Scientist: The target is an Acinetobacter STAS-like domain-containing protein: MNLIVANEFYRRPLGRYKSQGTYTGEAFREDILIPKLQQLADGEKFIVDFTGVTMNGSSFLEEAFGGLVRNHGYSLQRLKEIFEFKFPRRPSLEEKVWQYIHDAEKEKKNK

The starting nanobody, numbered sequentially, is: QVQLVESGGGLVQPGRSLRLSCAASGYTFSLYAYAWYRQAPGKQRELVASIFTTGRANYADSVKGRFTISRDNGKNTVYLQMNSLKPEDTAVYYCNVPGPDYWGQGTQVTVSS

In silico complex, binder last:
């Protein structure tokens, strides 16, 4: 499964919650990621491709991907089996996304 | 490249309905999100509704419950069903592909007695 975020969502996603706008991290998680994850075949990879996206804010990325753990019960281990990220303009953002997922899982386990 | 042609606009009385269509051509229709915007004279263009490849939709508060966006991947067409039309809905309505930022030419909707 290949998701081109700029085409299927927006080229300038910004903000955390749906209350803050249309193209936010919560919107991306709930309206794109979750429906596509539910259709994913066993053993199929999910390529999340940020080609053409010109804004990659920390609030957007943390809510989108950290929220998979907090709001939908995914584990870091499971998401590493599923996701491949492409950040052609800022490759270091992949490490940040994995850190957001890790931190969300750590916070959930400490509760 | 995606090309967008809107149709279905016109002059209608308040309380009536219109259905706008946006015929898309060129690249693969099913791989894109779509949106409807509108622009009244002297006002900024505003988002009316958007629809994602998943079928999930979003609406401006001013049109929630009255307007419905839909897509038909078999016909390469996006629709805007506009019910309970008000004079405030008078505008040029534009079909848009948010990703590559392509726009149609627009179709005029006029709601007046």
């Amino acid at each position: 499964m290949n998701l081109i975020v700029a085409n299927e969502f927006y080229r300038r996603p910004l903000g955390r919650y749906k209350s803050q706008g249309t193209y936010t991290g919560e919107a991306f998680r709930e309206d794109i990621l979750i429906p596509k994850l539910q259709q994913l075949a066993d053993g199929e990879k999910f390529i999340v491709d940020f080609t053409g996206v010109t804004m990659n804010g920390s609030s957007f990325l943390e809510e989108a991907f950290g929220g998979l753990v907090r709001n939908h019960g995914y584990s870091l281990q499971r998401l590493k089996e599923i996701f491949e990220f492409k950040f052609p303009r800022r490759p270091s953002l992949e490490e940040k996304v994995w850190q957001y997922i890790h931190d969300a899982e750590k916070e959930k386990k400490n509760k | 490249q995606v090309q967008l042609v809107e149709s279905g606009g016109g002059l209608v009385q308040p309380g009536r309905s219109l259905r706008l269509s946006c015929a898309a051509s060129g690249y693969t229709f099913s791989l894109y999100a779509y949106a409807w915007y509108r622009q009244a004279p002297g006002k900024q263009r505003e988002l009316v509704a958007s629809i994602f490849t998943t079928g999930r939709a979003n609406y401006a508060d001013s049109v929630k419950g009255r307007f419905t966006i839909s897509r038909d991947n078999g016909k390469n067409t996006v629709y805007l069903q506009m019910n309970s039309l008000k004079p405030e809905d008078t505008a040029v309505y534009y079909c848009n592909v948010p990703g590559p930022d392509y726009w149609g030419q627009g179709t005029q909707v006029t709601v007046s007695s």

Colleague: Every structure and binding outcome here is predicted, not measured.

Scientist: The binder's Thr54, in CDR2, hydrogen-bonds to the backbone of target Asp31 and rests against Ile32, Pro35 and Lys36. Is predicted binding gained or reduced with p.Thr54Leu?

Colleague: Greatly reduced. Leucine touches only target Pro35 and Gln39. It has no hydroxyl for that hydrogen bond and is probably too long to sit where threonine does.

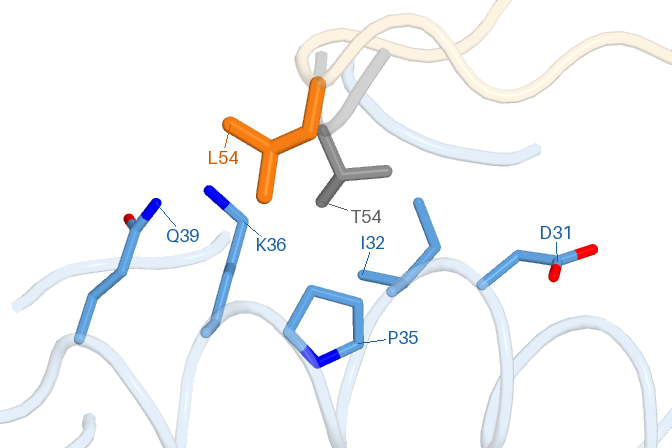
The p.Thr54Leu site, with the old side chain gray, the new one orange, and target Asp31, Ile32, Pro35, Lys36 and Gln39 blue. In every panel, a dashed line is a polar contact in that particular model; some don't hold up in repeat predictions, and the text doesn't count them.

Scientist: Binder Thr53 touches and hydrogen-bonds to target Glu8, while CDR3's Gly99 grazes target Ala6, Asn7 and Arg11. Up, down, or flat: predicted binding after p.Thr53Asn, p.Thr54Leu and p.Gly99Trp together?

Colleague: Far down, with no reliable placement on the target. Leu54 is costly alone, so the other two can't be judged.

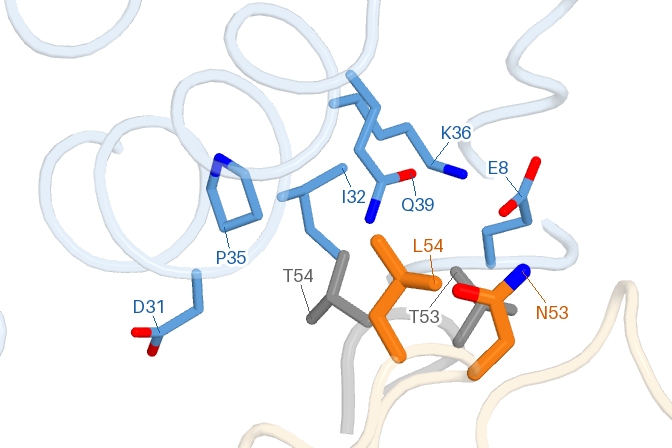
The p.Thr53Asn and p.Thr54Leu sites, overlaid on the earlier pose near target Glu8, Asp31 and Pro35.

Scientist: CDR2's Asn58 only brushes target Thr22 and Asp31. Does modelled binding survive p.Asn58His intact?

Colleague: Yes, about intact. Histidine meets target Lys18, Thr22 and Asp31, hydrogen-bonding to the last, and binder Ser50 bonds to target Tyr23. The added contacts bring no clear benefit, so the working design stays.

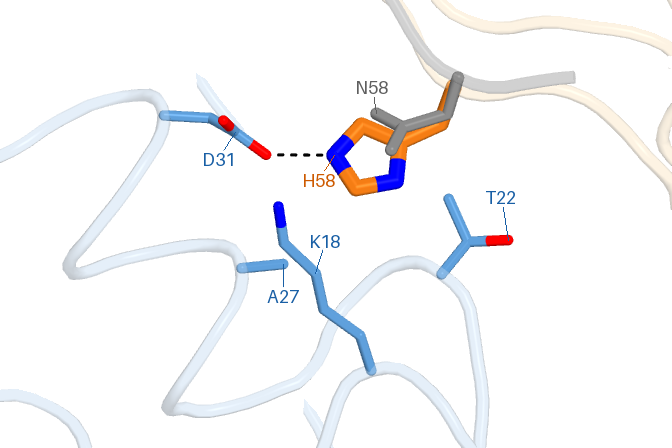
The p.Asn58His site with target Lys18, Thr22, Ala27 and Asp31.

Scientist: CDR2's Phe52 nestles among target Phe9, Tyr23, Asp31 and Ile32. Is predicted binding impaired by p.Phe52Asn?

Colleague: Yes, severely, and no convincing complex forms. A small polar amide probably cannot replace a ring in this largely hydrophobic patch.

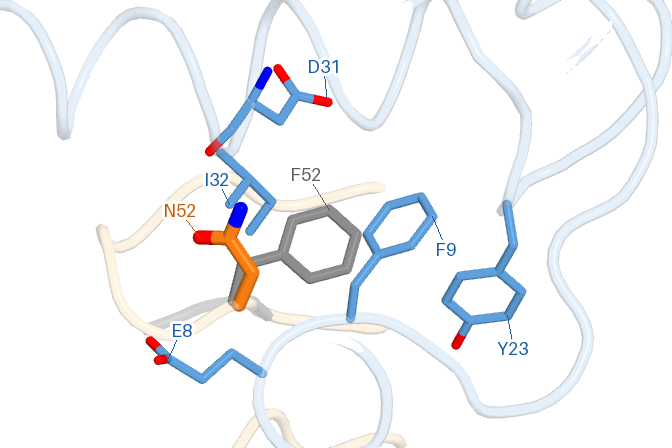
The p.Phe52Asn site, overlaid on the earlier pose near target Phe9, Tyr23 and Ile32.

Scientist: CDR2's Ser50 lightly touches target Thr22 and Tyr23. Is the p.Ser50Arg variant a weaker or stronger predicted partner?

Colleague: Much weaker, it appears, with an uncertain binding position. There may be too little room for a long, charged side chain.

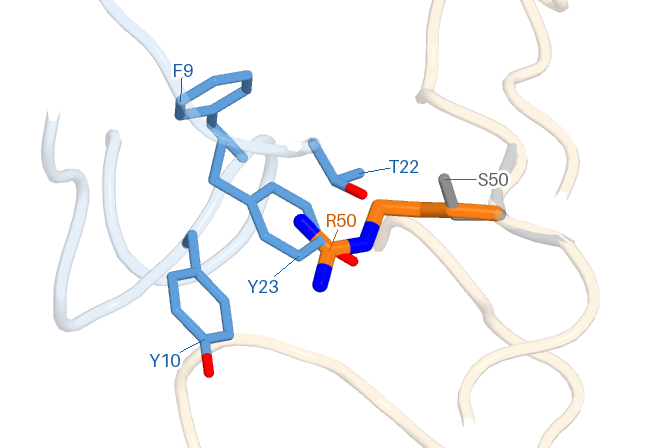
The p.Ser50Arg site, overlaid on the earlier pose near target Thr22 and Tyr23.

Scientist: Back to binder Thr53 and its bond to target Glu8. Is computed binding gained or reduced with p.Thr53Tyr?

Colleague: Sharply reduced; the nanobody finds no dependable fit. Tyrosine keeps a hydroxyl, but at the far end of a bulky ring, probably misplacing it for Glu8.

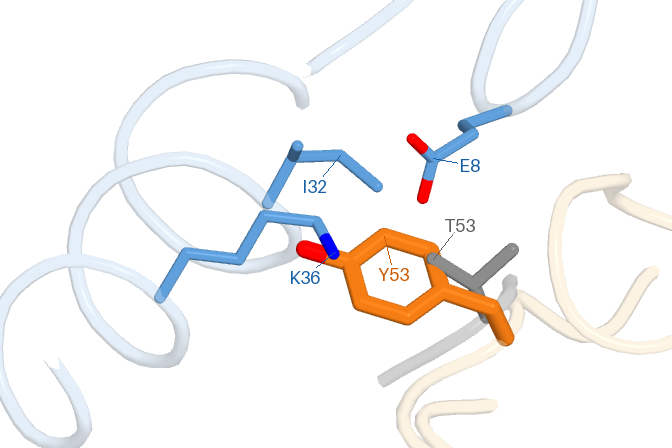
The p.Thr53Tyr site, overlaid on the earlier pose near target Glu8, Ile32 and Lys36.

Scientist: Take binder Ser50, beside target Thr22 and Tyr23, and Phe52 in its hydrophobic patch. Does predicted binding go up, down, or stay flat after p.Ser50Val and p.Phe52Met?

Colleague: Down. Valine makes only faint contact, while methionine keeps target Phe9 and Ile32 but loses Tyr23 and Asp31. Binder Ala33 loses target Glu8, though binder Asn58 gains a bond to Asp31. The missing ring is a plausible cause, but isn't isolated.

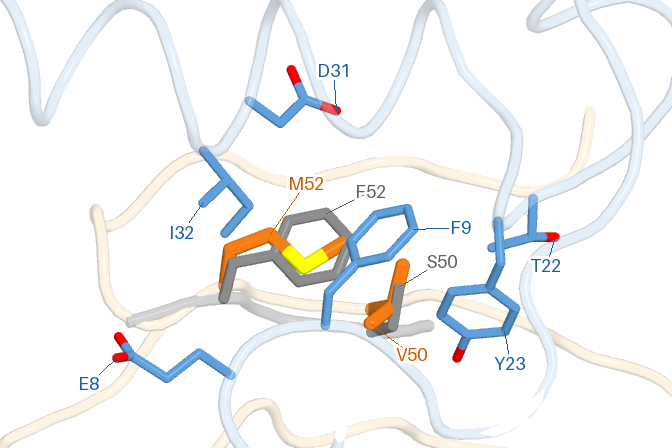
The p.Ser50Val and p.Phe52Met sites with target Phe9, Thr22, Tyr23 and Ile32.

Scientist: CDR1's Tyr32 leans on target Asn7. CDR2's Arg56 forms a salt bridge with target Asp31, touches Pro35 and bonds to Glu30's backbone. Does modelled binding survive p.Tyr32Arg and p.Arg56Lys, plus p.Gly99Lys at the lightly engaged glycine?

Colleague: No, it weakens drastically, leaving no trustworthy arrangement. New positive charge near target Arg11 might contribute, but the substitutions can't be separated.

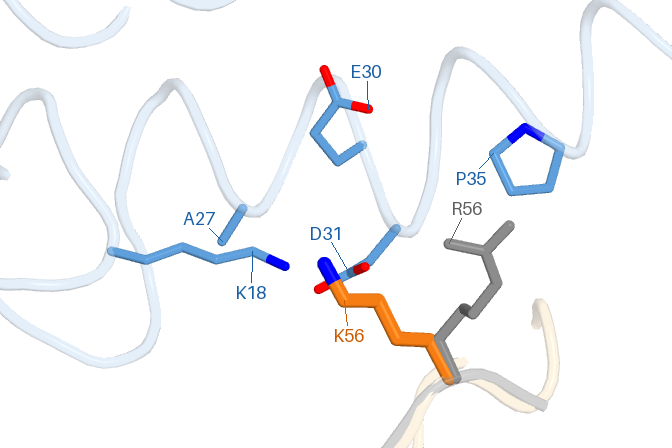
The p.Arg56Lys site, overlaid on the earlier pose near target Glu30, Asp31 and Pro35.

Scientist: CDR3's Asp101 makes a salt bridge with target Arg11. Is predicted binding impaired by p.Asp101Gln, with p.Phe52Leu in the hydrophobic patch?

Colleague: Yes, heavily, and the placement becomes unreliable. Glutamine lacks the charge and leucine the flat ring; either loss could matter.

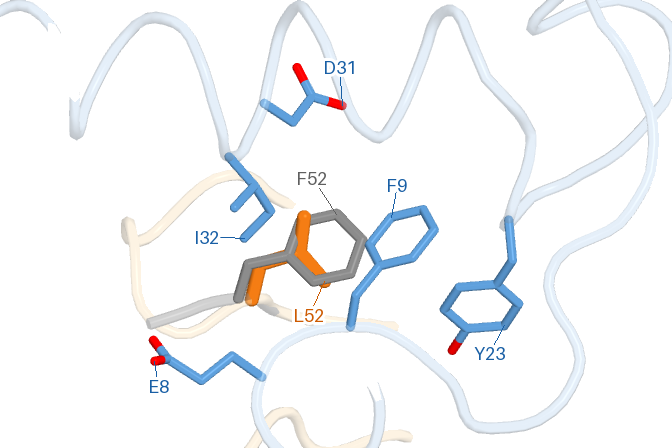
The p.Phe52Leu site with target Phe9, Tyr23, Asp31 and Ile32.

Scientist: Now p.Tyr32Phe by target Asn7, p.Phe52Tyr in the patch, and p.Thr53Val by target Glu8. A weaker or stronger partner in the model?

Colleague: Far weaker, it appears, without a credible complex. Each substitution adds or removes a hydroxyl. Valine cannot make threonine's bond to Glu8, though the blame may be shared.

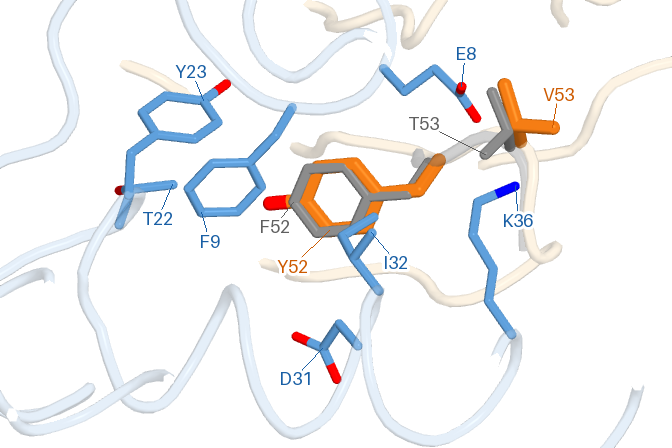
The p.Phe52Tyr and p.Thr53Val sites with target Glu8, Phe9, Tyr23 and Ile32.

Scientist: CDR1's Leu31 skims target Asn7 and Glu8. Is predicted binding gained or reduced with p.Leu31Ser, plus p.Thr53Glu and p.Thr54Asn at the hydrogen-bonding threonines?

Colleague: Greatly reduced, with no settled position. Binder Glu53 could repel target Glu8, and both threonine hydroxyls are gone, but no single cause is established.

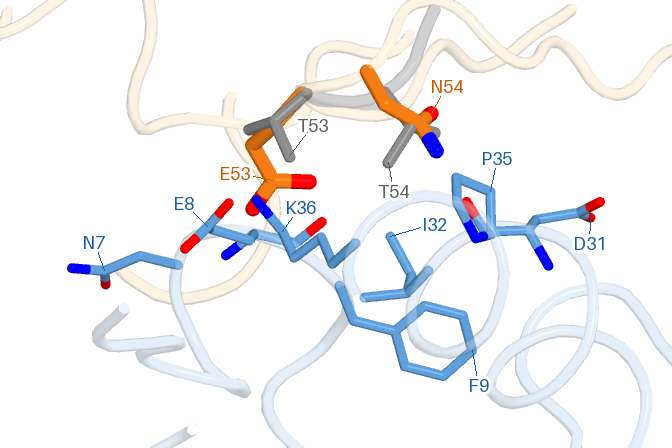
The p.Thr53Glu and p.Thr54Asn sites, overlaid on the earlier pose near target Glu8, Asp31 and Lys36.

Scientist: And that same lightly engaged leucine alone? Up, down, or flat: computed binding after p.Leu31Asp?

Colleague: Essentially flat. The aspartate also just skims target Asn7 and Glu8, and binder Asn58 gains a bond to target Asp31. This position seems peripheral. The starting sequence remains the working design.

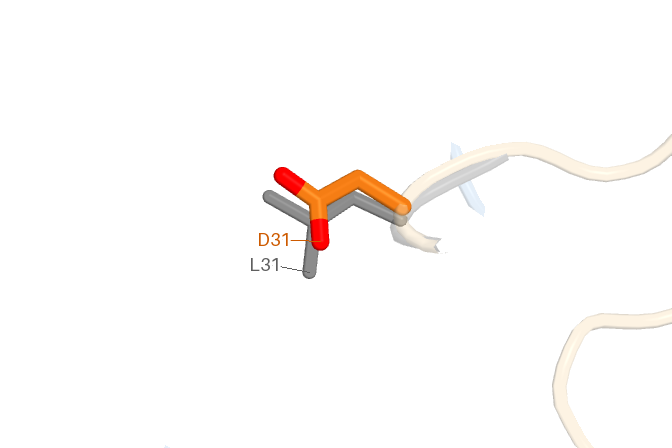
The p.Leu31Asp site, with no target residue close enough to draw.

Scientist: CDR1's Ala33 bonds backbone to backbone with target Asn7 and touches Glu8. Does predicted binding survive p.Ala33Ser, with p.Arg56Tyr at the salt bridge to target Asp31?

Colleague: Yes, and it improves; both substitutions enter the working design. Serine keeps alanine's contacts and adds a hydrogen bond to Glu8's backbone. Tyrosine lies against target Asp31 and Pro35, without the salt bridge or Glu30 bond. Serine's hydroxyl may explain the gain, though it isn't isolated, and that bridge seems dispensable.

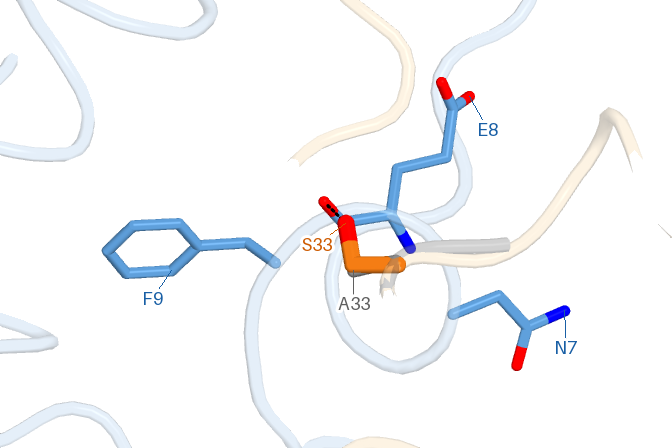
The p.Ala33Ser site with target Asn7, Glu8 and Phe9.

Scientist: Is modelled binding impaired by p.Tyr32Ser, p.Phe52Met and p.Gly99Phe, changing the ring on target Asn7, the ring in the patch and the glycine near target Arg11?

Colleague: Yes, badly; no dependable complex emerges. Two contacting rings vanish while a glycine gains bulk, and any of these could contribute.

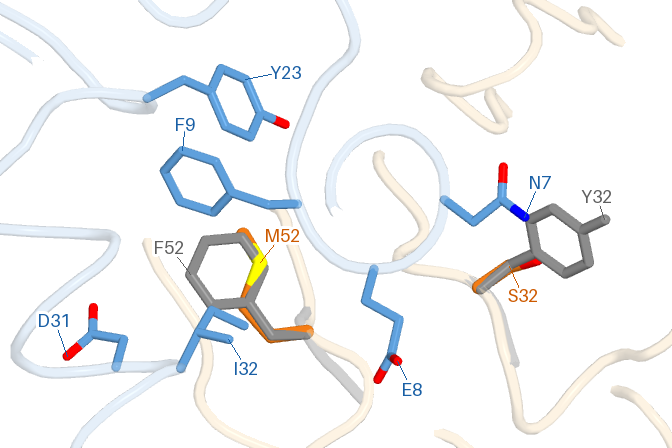
The p.Tyr32Ser and p.Phe52Met sites, overlaid on the earlier pose near target Asn7, Phe9 and Tyr23.

Scientist: Binder Tyr56 touches target Asp31 and Pro35, while binder Leu31 and CDR3's Pro100 hardly reach the target around Asn7. Do p.Leu31Ser, p.Tyr56Asn and p.Pro100Leu make a weaker or stronger predicted partner?

Colleague: Stronger, it appears, and all three carry forward. Ser31 stays marginal, Asn56 keeps only target Asp31, and Leu100 has no lasting contact. Binder Ser33 also stops resting on target Glu8. The contacts don't explain this gain.

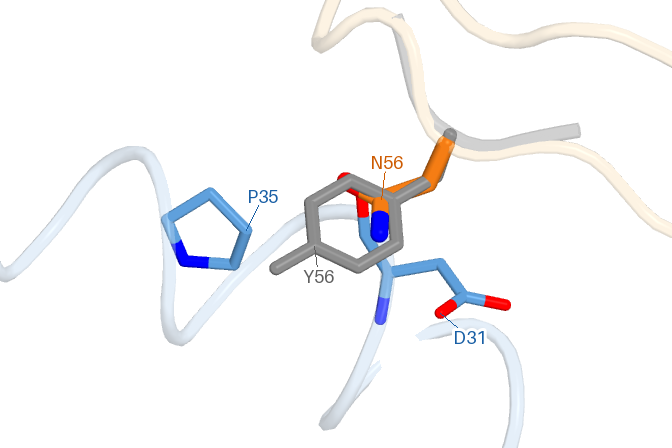
The p.Tyr56Asn site with target Asp31 and Pro35.

Scientist: Binder Ser50 still only brushes target Thr22 and Tyr23. Is predicted binding gained or reduced with p.Ser50Pro?

Colleague: Gained, so proline joins the working design. It sits against both residues, and framework Leu47 now reaches Tyr23. Binder Ser33 regains its contact with target Glu8 and adds a bond to Asn7's backbone. Proline's compact, nonpolar ring probably fits this surface and may steady the binder's backbone.

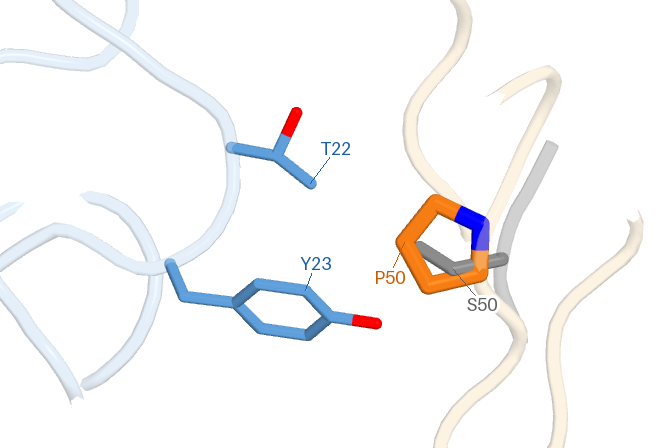
The p.Ser50Pro site with target Thr22 and Tyr23.

Scientist: Binder Tyr32 still leans on target Asn7. Up, down, or flat: modelled binding after p.Tyr32Asn?

Colleague: Far down. Asparagine scarcely reaches Asn7, and although binder Pro98 picks up target Tyr23, binder Asp101 loses its salt bridge with target Arg11. The tyrosine may also help position CDR3.

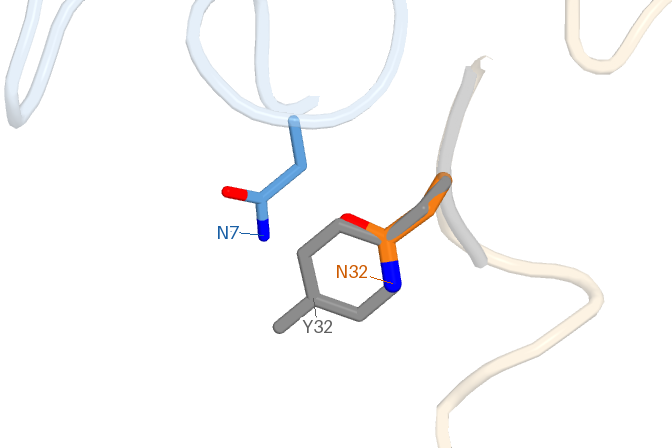
The p.Tyr32Asn site with target Asn7.

Scientist: Binder Pro50 rests on target Thr22 and Tyr23, Phe52 fills the patch, and Asn58 now bonds to target Asp31. Does predicted binding survive p.Pro50Arg, p.Phe52Trp and p.Asn58His intact?

Colleague: No, it weakens greatly. Arginine hydrogen-bonds to Thr22 but leaves Tyr23, tryptophan keeps the patch and bonds to Asp31, and histidine loses steady contact. Binder Ser33 loses its hold on target Glu8 and bonds to the Asn7 and Phe9 backbones. The added bulk may shift the interface, costing more than the new bonds return.

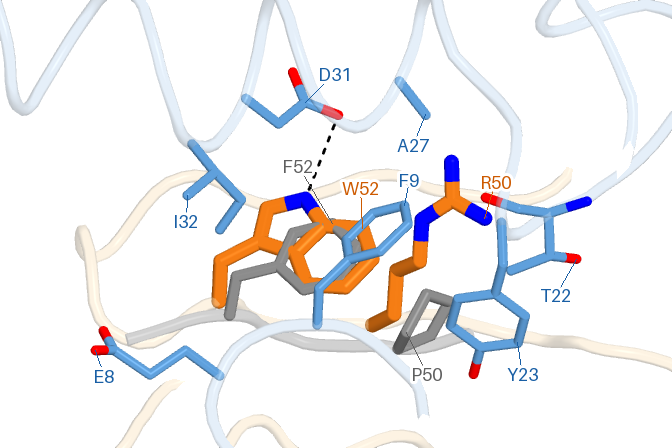
The p.Pro50Arg and p.Phe52Trp sites with target Phe9, Thr22, Tyr23 and Asp31.

Scientist: Binder Ser33 bonds to the backbone of target Asn7 and Phe9, Thr54 to that of target Asp31, and Gly99 grazes the target near Arg11. Is computed binding impaired by p.Ser33Asn, p.Thr54Asn and p.Gly99Arg?

Colleague: Yes, severely, with no reliable placement. All three are larger than what they replace, so crowding is plausible, but none can be singled out.

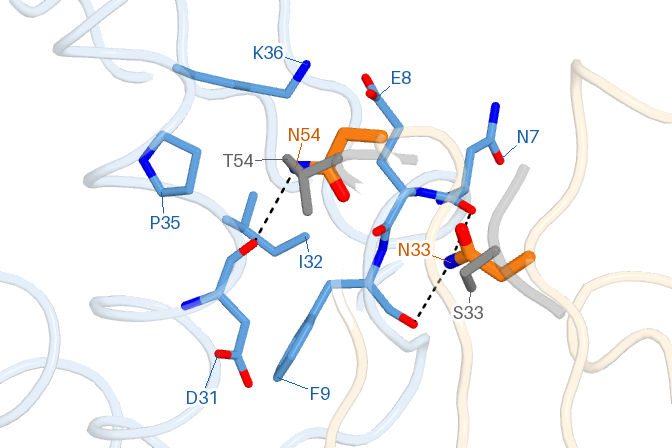
The p.Ser33Asn and p.Thr54Asn sites, overlaid on the earlier pose near target Asn7, Phe9 and Asp31.

Scientist: Which design comes out best?

Colleague: The one carrying p.Leu31Ser, p.Ala33Ser, p.Ser50Pro, p.Arg56Asn and p.Pro100Leu. It is predicted to bind far better than the start, with a confidently modelled interface: QVQLVESGGGLVQPGRSLRLSCAASGYTFSSYSYAWYRQAPGKQRELVAPIFTTGNANYADSVKGRFTISRDNGKNTVYLQMNSLKPEDTAVYYCNVPGLDYWGQGTQVTVSS

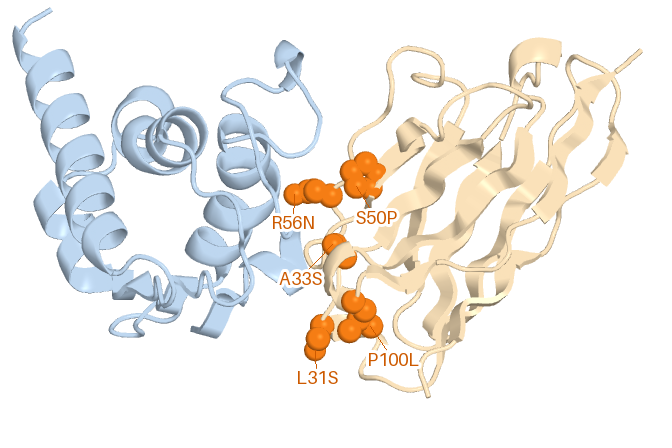
The final complex, with the target pale blue, the binder pale orange and side chains differing from the start as orange spheres.

Scientist: So what does this target want from a binder?

Colleague: The predictions favor phenylalanine at binder position 52, against target Phe9, Tyr23 and Ile32, with compact Pro50 and Leu47 covering target Thr22 and Tyr23. They favor small hydroxyl side chains for hydrogen bonding: Ser33 along the target's Asn7 to Phe9 backbone, Thr53 at Glu8, and Thr54 at Asp31's backbone. Binder Asn56 and Asn58 also bond to target Asp31, which seems not to need a positive partner. Keep Tyr32 on target Asn7, Pro98 by target Tyr10 and Arg11, and acidic Asp101 paired with Arg11.

Binder positions 31 and 56 appear tolerant. The predictions disfavor long or bulky replacements at 50, 53 and 54, and losing the rings at 32 or 52. Every variant replacing Gly99 also fares poorly, though always alongside other substitutions. A close fit appears to matter more than extra contacts.